# Fitting an antibody to a DUF4348 protein

A tyrosine flanked by glycines sits in a loop of our target, a DUF4348 domain-containing protein from Segetibacter. Both chains of the starting antibody Fv meet this residue, and both also reach the helix just before it. Every structure and binding outcome here comes from a model, and none has been measured.

Target sequence: MEPLFEAKALYENEYVLYNIYRIERERYKAELIVNDDEEDKTTAPKELFVTKKNGKWHIEDSTFNELGLTLGIEIDAFNNGYGALLGRIGVT

Starting antibody: VH: EVQLVESGGGLIQPGGSLRLSCAASGLTYSNPASHWVRQAPGKGLEWVSVLNFFGDTYYADSVKGRFTISRNNSKNTLYLQMNSLRAEDTAIYYCARYENPDFLSWGQGTLVTVSS VL: DIQMTQSPSSVSASVGDRVTITCRASQGIFLALAWYQQKPGKAPQLLIYASRLLASGVPPRFSGSGSGTDFTLTITSLQPEDFASYYCQQAFSSPEGTFGGGTKVEIK

Predicted starting complex, target first:
Amino acid sequence: MEPLFEAKALYENEYVLYNIYRIERERYKAELIVNDDEEDKTTAPKELFVTKKNGKWHIEDSTFNELGLTLGIEIDAFNNGYGALLGRIGVT
Amino acid sequence: EVQLVESGGGLIQPGGSLRLSCAASGLTYSNPASHWVRQAPGKGLEWVSVLNFFGDTYYADSVKGRFTISRNNSKNTLYLQMNSLRAEDTAIYYCARYENPDFLSWGQGTLVTVSS
Amino acid sequence: DIQMTQSPSSVSASVGDRVTITCRASQGIFLALAWYQQKPGKAPQLLIYASRLLASGVPPRFSGSGSGTDFTLTITSLQPEDFASYYCQQAFSSPEGTFGGGTKVEIK
């Protein structure tokens, strides 16, 4: 399955990148993109699931509410055509 | 390269209607999110409407109930139906479409003048 | 509705000058801010996205900074082709992407 886009988020004062997959129209999986050099140094979760219900984002693991809401904001921007403005790194 | 060309602008009296078109060539995405943005003469940019990837439509409060965004996929054309036009709707109207992950394309604009 | 307050509304500058333009959001928008350049009679063009990242083909004398509510566009060593209007836009409040009021950069 190809990712929908790459999302950038701030987690514990570091930028992290996630591949975003659309599972259902309103449910998404985010998979962490790990750098070769420092792949075991991040505390960011390797994956998250976020769902939009009644106009609100719900994060399945509430430990990561802020991160998940950030990713939801990027998903909304992607779906509405603002995705380019969020600074995605293209995969060649 | 994607090119966007707006048309359908002109002079209309208050209360009138116009339909703007934005013809696209070289699209890279199926169902791209598409926007209308306007600029009154000598003024700044104002977002007007979006038709998103799912086909949902959203409008600025200043145009809700009067403007309708739509598209015809077979003609690769985005539309803005403008009804009950007011003097404050006078502006250059731009279309903008999501092209790829890295940028948004803009058309050249079409002028709408609403005056008695 | 997220309001974007842009300042100054205009600036007079000479070729070679450093120009700084600011934009403030009425609520936190993380990095979801873009800067556009618009020359008279032309459509806007994207300069900077995600607050800090240069769009393709934009020369390195342009830079952006900021996060949350306060954002800055800087032009180091202004060139003749940089005399234009500049706009910020928030991309945080889907589906609405509101613009700042604009800044006109003029020849002194």
């Amino acid at each position: 399955m190809e990712p929908l886009f790459e999302a950038k988020a701030l987690y514990e004062n570091e930028y992290v990148l996630y591949n975003i997959y659309r599972i259902e129209r309103e449910r998404y999986k985010a998979e962490l993109i790990v750098n070769d050099d420092e792949e075991d140094k991040t505390t960011a979760p390797k994956e998250l699931f976020v769902t939009k219900k009644n106009g609100k984002w719900h994060i399945e693991d509430s430990t990561f509410n802020e991160l998940g809401l950030t990713l939801g904001i990027e998903i909304d921007a992607f779906n509405n055509g603002y995705g380019a403005l969020l600074g995605r790194i293209g995969v060649t | 390269e994607v090119q966007l060309v707006e048309s359908g602008g002109g002079l209309i009296q208050p209360g009138g209607s116009l339909r703007l078109s934005c013809a696209a060539s070289g699209l890279t995405y199926s169902n791209p999110a598409s926007h209308w943005v306007r600029q009154a003469p000598g003024k700044g940019l104002e977002w007007v409407s979006v038709l998103n990837f799912f086909g949902d439509t959203y409008y600025a409060d200043s145009v809700k109930g009067r403007f309708t965004i739509s598209r015809n996929n077979s003609k690769n054309t985005l539309y803005l139906q403008m009804n009950s036009l007011r003097a404050e709707d006078t502006a250059i109207y731009y279309c903008a479409r999501y092209e790829n992950p890295d940028f948004l394309s803009w058309g050249q604009g079409t002028l709408v003048t609403v005056s008695s | 509705d997220i309001q974007m307050t842009q300042s100054p509304s205009s600036v007079s500058a000479s070729v070679g000058d450093r120009v700084t333009i600011t934009c403030r959001a009425s609520q936190g928008i993380f990095l979801a801010l873009a800067w556009y350049q618009q020359k008279p009679g032309k459509a806007p063009q994207l300069l900077i996205y995600a607050s800090r990242l240069l769009a393709s083909g934009v020369p390195p004398r342009f830079s952006g900074s900021g996060s949350g509510t306060d954002f800055t566009l800087t032009i180091t060593s202004l060139q003749p082709e940089d005399f234009a209007s500049y706009y910020c836009q928030q991309a945080f409040s889907s589906p609405e992407g509101t613009f700042g009021g604009g800044t006109k950069v003029e020849i002194k």

The prefixes H: and L: mark the antibody's heavy and light chains, and residues without a prefix are the target's. Numbering runs sequentially along each chain. Each candidate is built from, and compared with, the best design so far, called the reference.

## Candidate 1

Q: H:Phe103, in CDR-H3, has no lasting contact with the target. What follows from changing H:Phe103 to Arg?

A: The edit is predicted to be tolerated, and the reference stays. The pose shifts, but arginine finds no steady partner either, which may be why the added charge matters little.

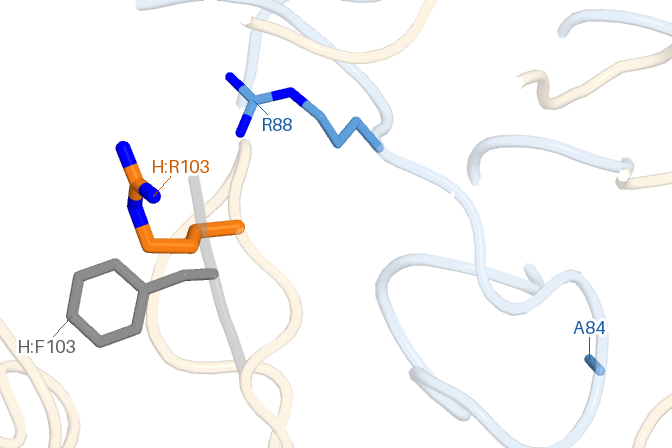
H:Phe103 to Arg, with the old side chain gray, the new one orange, and target residues Ala84 and Arg88 blue. The close-ups each come from a single predicted structure, whose polar contacts are dashed; the text counts only contacts that most of the models share.

## Candidate 2

Q: The framework residue L:Tyr49 rests against Leu85 and Gly87. How does L:Tyr49 to Arg fare?

A: By the model, this candidate is about as likely to bind, and it is not kept. In a shifted pose, arginine lies against Ala84 and hydrogen-bonds to the Arg88 backbone, apparently an even trade along the loop.

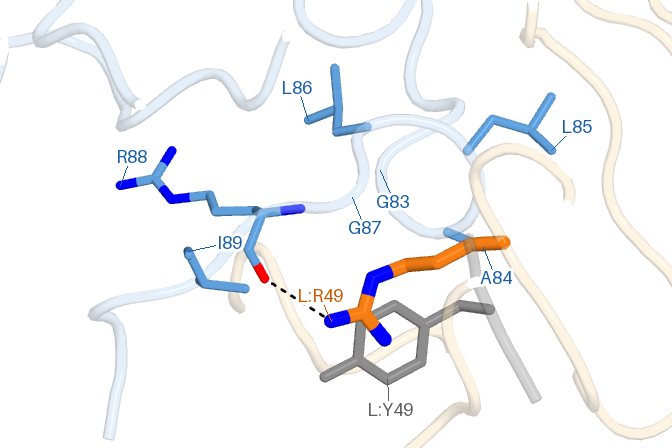
L:Tyr49 to Arg beside the target loop from Gly83 through Ile89.

## Candidate 3

Q: H:Phe54 in CDR-H2 contacts Arg22, Arg25 and Asn79, while the backbone of L:Pro95 in CDR-L3 hydrogen-bonds to Tyr82. What if we combine H:Phe54 to Asp with L:Pro95 to His?

A: The pair is predicted to be damaging and is dropped. No reliable pose emerges, so we have no new contacts to interpret, and neither edit can be blamed alone.

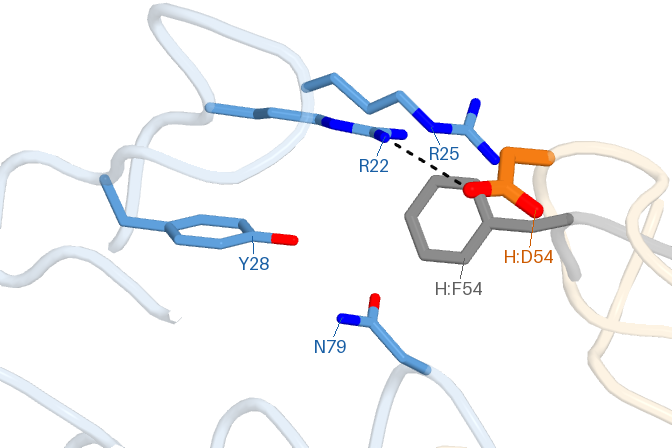
H:Phe54 to Asp, with Arg22, Arg25, Tyr28 and Asn79.

## Candidate 4

Q: L:Phe30 in CDR-L1 only grazes Thr70 and Ile73. What does L:Phe30 to Ser do?

A: The modelled chance of binding hardly changes, and the reference stands. The pose moves, leaving serine just brushing Leu69. The ring probably contributes little in this reference.

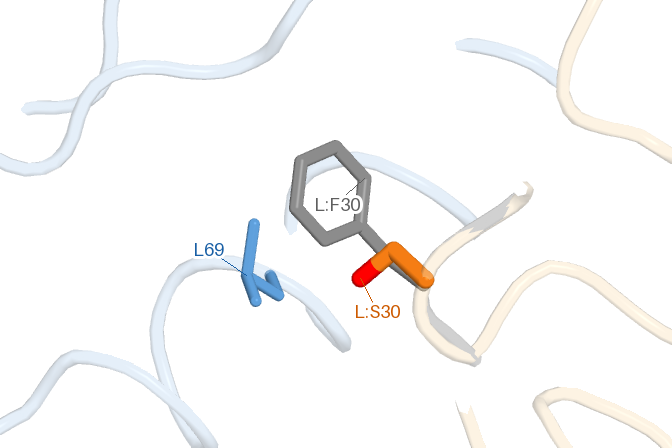
L:Phe30 to Ser near Leu69, with the old binder laid onto the new pose.

## Candidate 5

Q: H:Tyr98 in CDR-H3 lies against Phe78 and Gly81. What comes of H:Tyr98 to Asp?

A: It is predicted to be tolerated, without displacing the reference. In a shifted pose, aspartate touches Gly81 and Gly83, hydrogen-bonds to the Gly83 backbone and forms a salt bridge with Arg88. These gains may be offset by the loss of packing on Phe78 and between H:Ala33 and Asn80.

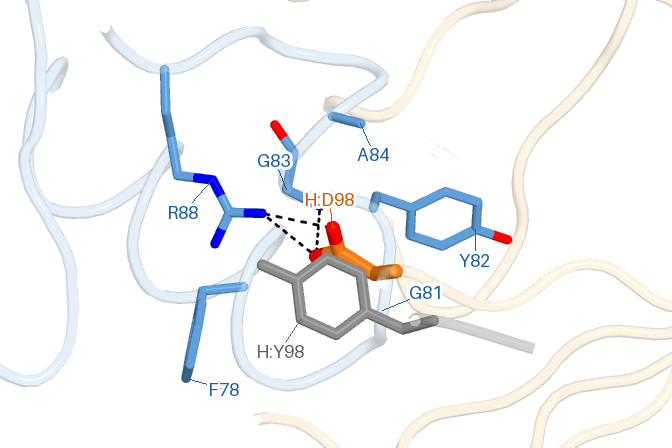
H:Tyr98 to Asp, with Phe78, Gly81, Gly83 and Arg88.

## Candidate 6

Q: H:Phe54 contacts Arg22, Arg25 and Asn79, and L:Ala32 in CDR-L1 scarcely reaches Leu86. What happens with H:Phe54 to Gln plus L:Ala32 to Tyr?

A: This candidate is more likely to bind, by the model, and becomes the reference. Glutamine still touches Arg22 and Asn79, and adds hydrogen bonds with Arg25 and Asn79. Tyrosine packs against Ile73, Glu74 and Leu86 and hydrogen-bonds to Glu74. The pose shifts, bringing H:Asn52 against Asn79 and H:Asp56 near the like-charged Glu26. An amide plausibly suits the polar patch, and a ring may fill space that alanine leaves empty, but the credit belongs to the pair.

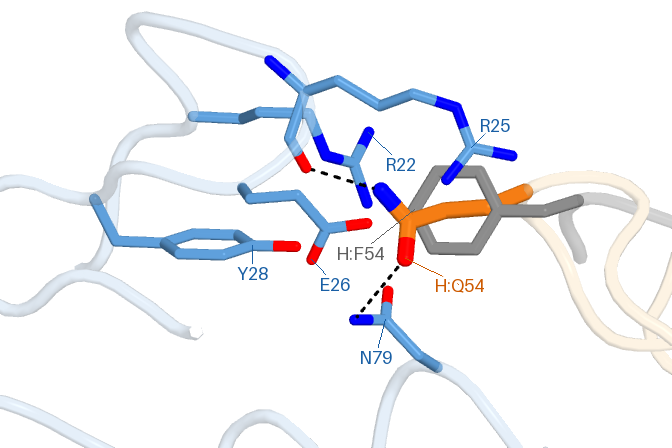
H:Phe54 to Gln, with Arg22, Arg25, Glu26 and Asn79.

## Candidate 7

Q: H:Asn52 in CDR-H2 touches Asn79 and Asn80 and hydrogen-bonds to the latter. How does H:Asn52 to Asp compare?

A: By the model, it is far less likely to bind, and it is discarded. No dependable pose is found. Aspartate keeps the shape but trades a hydrogen-bond donor for a negative charge, so it may fail to pair with Asn80 or be costly to bury.

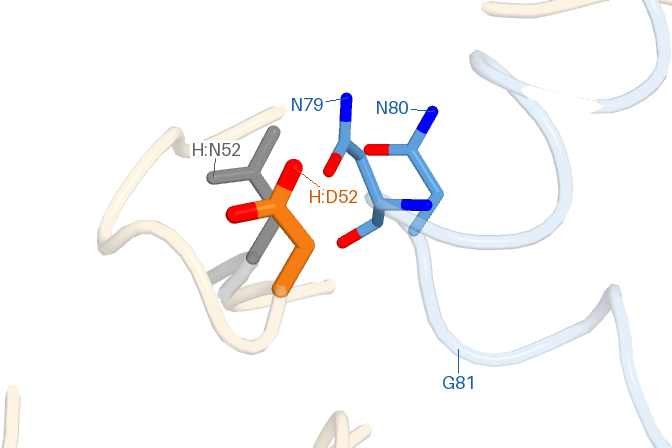
H:Asn52 to Asp, laid onto the earlier design's pose, with Asn79, Asn80 and Gly81.

## Candidate 8

Q: H:Ala33 in CDR-H1 now lightly brushes Asn79, Asn80 and Gly81. What do you expect from H:Ala33 to Leu?

A: Leucine is predicted to be tolerated, and the reference is unchanged. It makes no steady contact itself. H:Pro101 takes over from H:Tyr98 against Ala84, and H:Gln54 leaves Arg22, so the added bulk seems only to rearrange nearby packing.

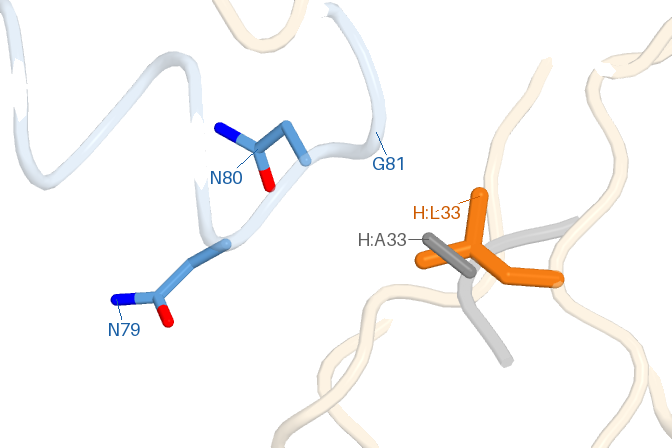
H:Ala33 to Leu, with Asn79, Asn80 and Gly81.

## Candidate 9

Q: L:Ala91 in CDR-L3 sits against Tyr82 and Leu86. What is the effect of L:Ala91 to Phe?

A: The edit is predicted to be advantageous and joins the reference. The ring keeps both partners and also reaches Leu85. Covering more of this hydrophobic patch probably outweighs the packing lost between H:Gln54 and Arg22 and between H:Tyr98 and Ala84.

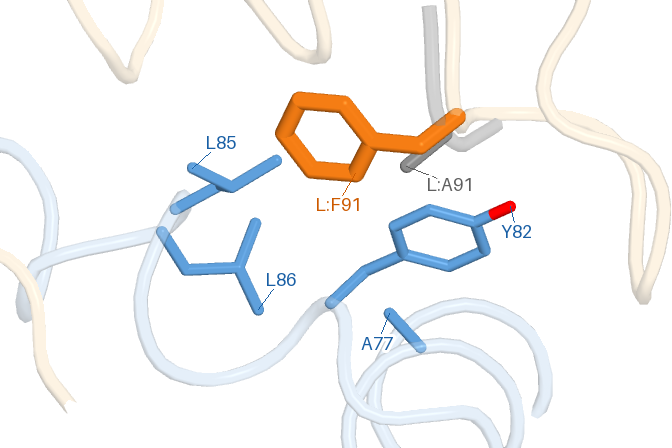
L:Ala91 to Phe, with Ala77, Tyr82, Leu85 and Leu86.

## Candidate 10

Q: L:Ser94 in CDR-L3 touches Asp76 and hydrogen-bonds to Asn80. Where does L:Ser94 to Ile take us?

A: The candidate is less likely to bind, by the model, so serine stays. Isoleucine touches Asp76, Ala77, Asn80 and Tyr82, but its side chain cannot hydrogen-bond. Wider packing apparently does not repay the loss of a polar partner for Asn80.

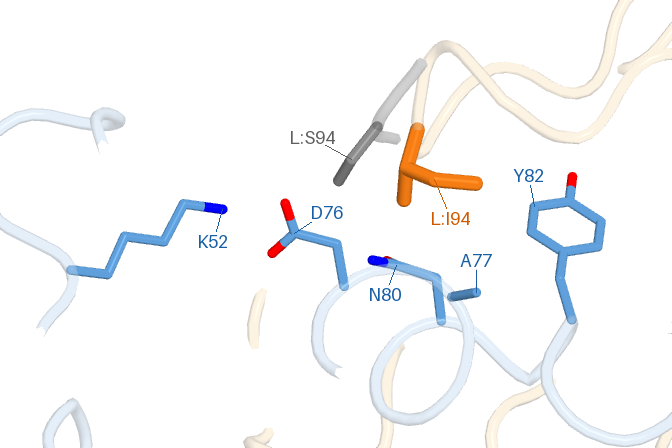
L:Ser94 to Ile, with Asp76, Ala77, Asn80 and Tyr82.

## Candidate 11

Q: L:Phe92 in CDR-L3 leans on Ile73 in the helix. What does L:Phe92 to Tyr do?

A: By the model, binding becomes more likely, and this is the new reference. The ring stays on Ile73, while L:Ser94 gains a hydrogen bond to the Asp76 backbone. The new hydroxyl has no evident target partner, so it may act indirectly, through how CDR-L3 sits.

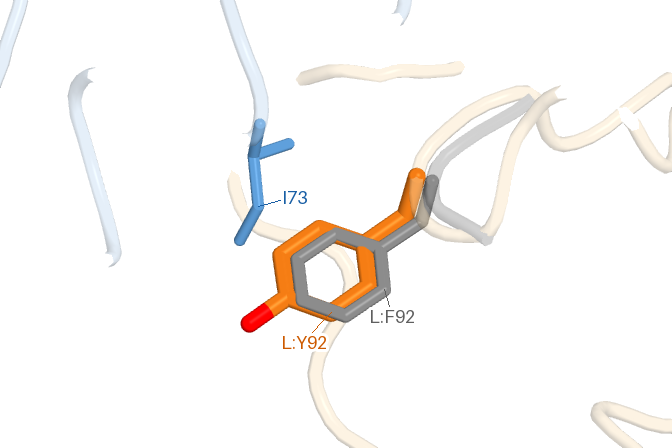
L:Phe92 to Tyr beside Ile73.

## Candidate 12

Q: The backbone of L:Gly97 in CDR-L3 hydrogen-bonds to Tyr82. How does L:Gly97 to Phe fare?

A: It is predicted to be severely damaging and is rejected. The ring contacts Asn80 and Tyr82, but the backbone bond disappears and the pose shifts. L:Ser94 loses its bonds to the Asp76 and Ala77 backbones, and L:Tyr49 leaves Gly87. A new salt bridge from H:Asp102 to Arg88 and a hydrogen bond from L:Gln89 to Tyr82 do not compensate. The original fit probably leaves no room for a side chain.

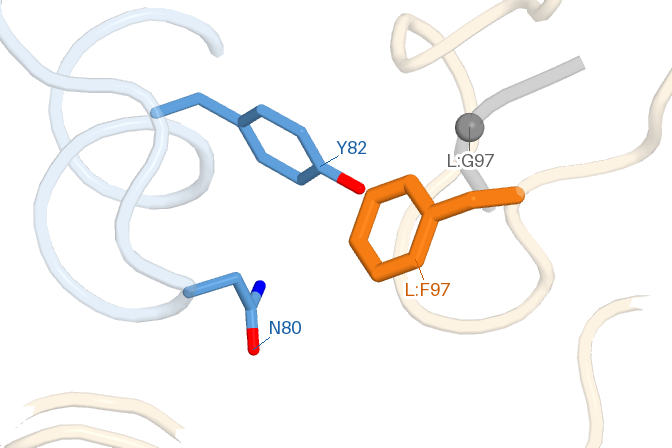
L:Gly97 to Phe, with Asn80 and Tyr82.

## Candidate 13

Q: H:Leu104 in CDR-H3 makes no persistent target contact. What follows from H:Leu104 to Pro?

A: Binding is far less likely, by the model, and leucine is retained. Proline has no steady contact either, yet the pose shifts: H:Phe53 meets Phe78 and L:Ser94 loses its bond to the Ala77 backbone. Proline restricts the backbone and removes its amide hydrogen, so it may distort CDR-H3.

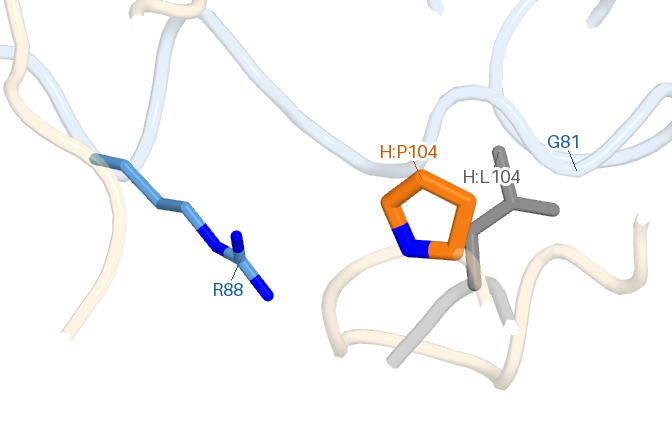
H:Leu104 to Pro, with Gly81 and Arg88.

## Candidate 14

Q: H:Phe53 in CDR-H2 holds Asn79 through packing and a hydrogen bond between backbones, while L:Gly97 bonds to Tyr82. What about H:Phe53 to Ile with L:Gly97 to Phe?

A: Together they are predicted to be severely damaging, and neither is kept. Isoleucine retains Asn79 and adds Phe78, while phenylalanine again replaces the Tyr82 bond with packing. In the shifted pose, H:Asn52 loses its bond to Asn80 and H:Gln54 its bonds with Arg25, though new polar contacts form with Arg22 and Arg88. Candidate 12 suggests that the glycine edit is enough to explain the result.

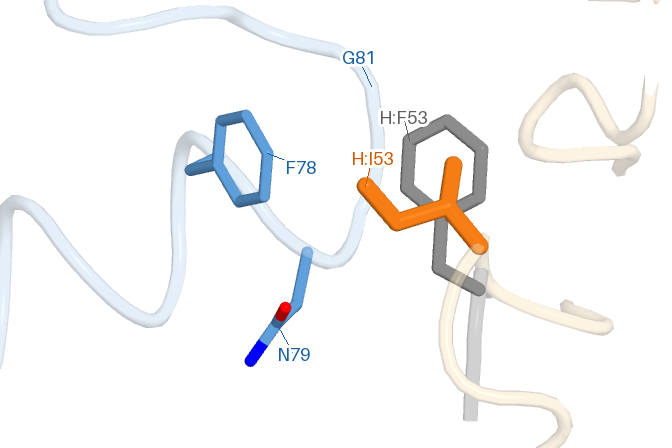
H:Phe53 to Ile, with Phe78, Asn79 and Gly81.

## Candidate 15

Q: H:Glu99 in CDR-H3 has no steady target partner, and L:Gly97 bonds to Tyr82. What happens when H:Glu99 to Asp accompanies L:Gly97 to Phe?

A: The result is far less likely to bind, by the model, and the reference holds. Aspartate finds no partner, and phenylalanine again packs against Asn80 and Tyr82 without the backbone bond. The pose shifts, packing rearranges, and H:Asn52 loses its bond to Asn80. The glycine edit is the likely cause, and the aspartate's own effect is unknown.

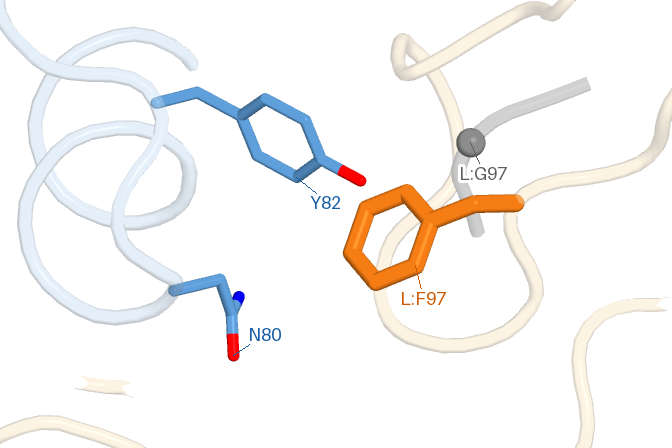
L:Gly97 to Phe beside Asn80 and Tyr82.

## Candidate 16

Q: H:Phe53 rests on Asn79, their backbones hydrogen-bonded. What does H:Phe53 to Ile do alone?

A: It is predicted to be tolerated, leaving the reference in place. Isoleucine preserves these contacts and adds Phe78, while H:Pro101 reaches Ala84. The backbone bond seems to work with either hydrophobic side chain, which further implicates the glycine edit in candidate 14.

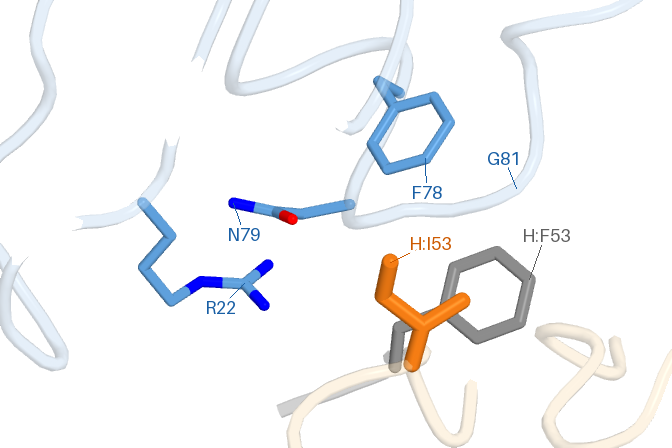
H:Phe53 to Ile, with Arg22, Phe78, Asn79 and Gly81.

## Candidate 17

Q: H:Phe103 now just skims Arg88. What do you expect from H:Phe103 to Glu?

A: Glutamate is predicted to be severely damaging and is not adopted. It forms no steady contact, even with Arg88, and L:Phe30 leaves Tyr15 as the pose shifts. The contacts do not explain so large an effect. Since arginine is tolerated here in the starting design, losing the ring may not be the whole cause.

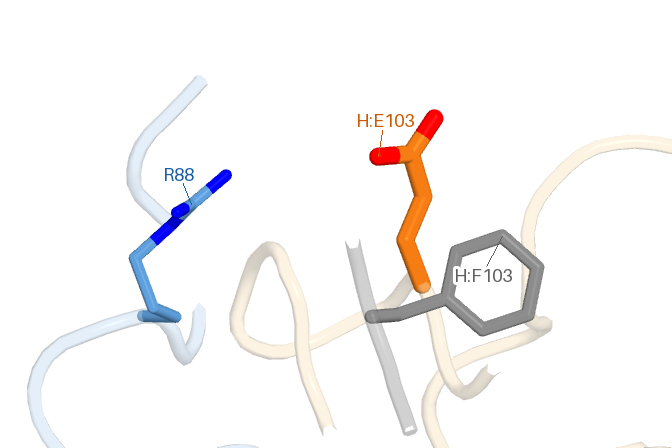
H:Phe103 to Glu, with Arg88.

## Candidate 18

Q: L:Gly97 meets Tyr82 through a backbone hydrogen bond. How does L:Gly97 to Thr compare?

A: By the model, the candidate is far less likely to bind, and glycine remains. No trustworthy pose is obtained. With a modest polar side chain faring as poorly as a large aromatic one, the position probably needs glycine's small size or backbone freedom.

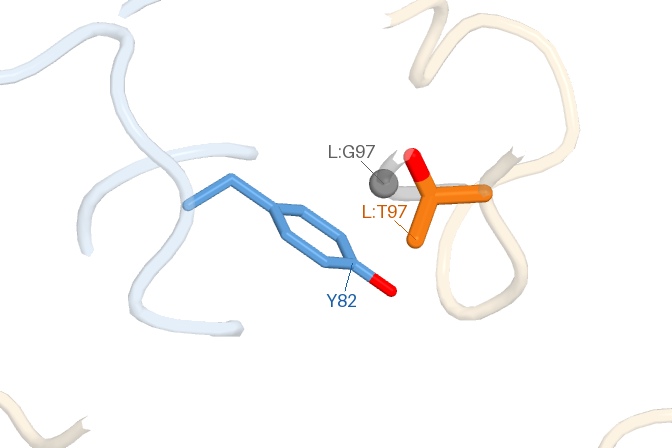
L:Gly97 to Thr, with Tyr82.

## The resulting design

The best design is candidate 11, which carries H:Phe54 to Gln, L:Ala32 to Tyr, L:Ala91 to Phe and L:Phe92 to Tyr. By the model, it is far more likely to bind than the starting antibody, although its interface is predicted with only moderate confidence.

Final antibody: VH: EVQLVESGGGLIQPGGSLRLSCAASGLTYSNPASHWVRQAPGKGLEWVSVLNFQGDTYYADSVKGRFTISRNNSKNTLYLQMNSLRAEDTAIYYCARYENPDFLSWGQGTLVTVSS VL: DIQMTQSPSSVSASVGDRVTITCRASQGIFLYLAWYQQKPGKAPQLLIYASRLLASGVPPRFSGSGSGTDFTLTITSLQPEDFASYYCQQFYSSPEGTFGGGTKVEIK

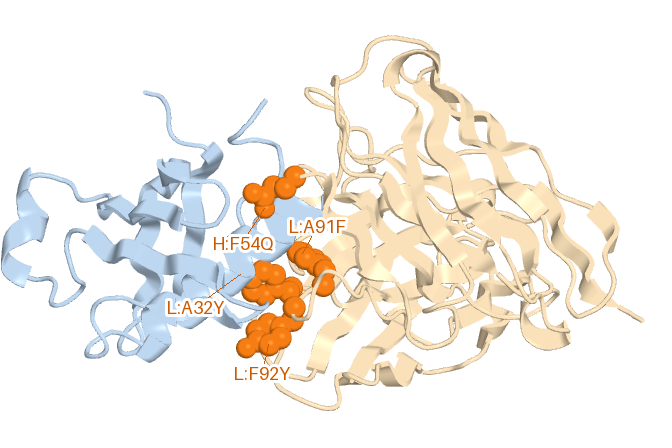
The whole final complex, with the target pale blue, the binder pale orange, and side chains that differ from the start as orange spheres.

## What this target wants

The predictions favor a close, hydrogen-bonded fit around Asn80 and Tyr82. The backbones of L:Pro95 and L:Gly97 bond to Tyr82, and H:His35 lies against its ring while bonding to the Asn80 backbone. Small, neutral polar side chains at H:Asn52 and L:Ser94 also pair with Asn80.

Around this center, they favor aromatic rings: L:Phe91, which ends up against Ala77 and Tyr82, and L:Tyr92 on Ile73. Favored as a pair are L:Tyr32, spanning Ile73, Glu74 and Leu85, and the polar H:Gln54, bonded to Arg25 and Asn79. H:Phe53 bonds to Asn79 through its backbone and can also be isoleucine.

The predictions argue against a side chain at L:Gly97, an acid at H:Asn52 or H:Phe103, a hydrophobic replacement for L:Ser94, and proline at H:Leu104. They favor added packing where it leaves the hydrogen bonds to Asn80 and Tyr82 intact.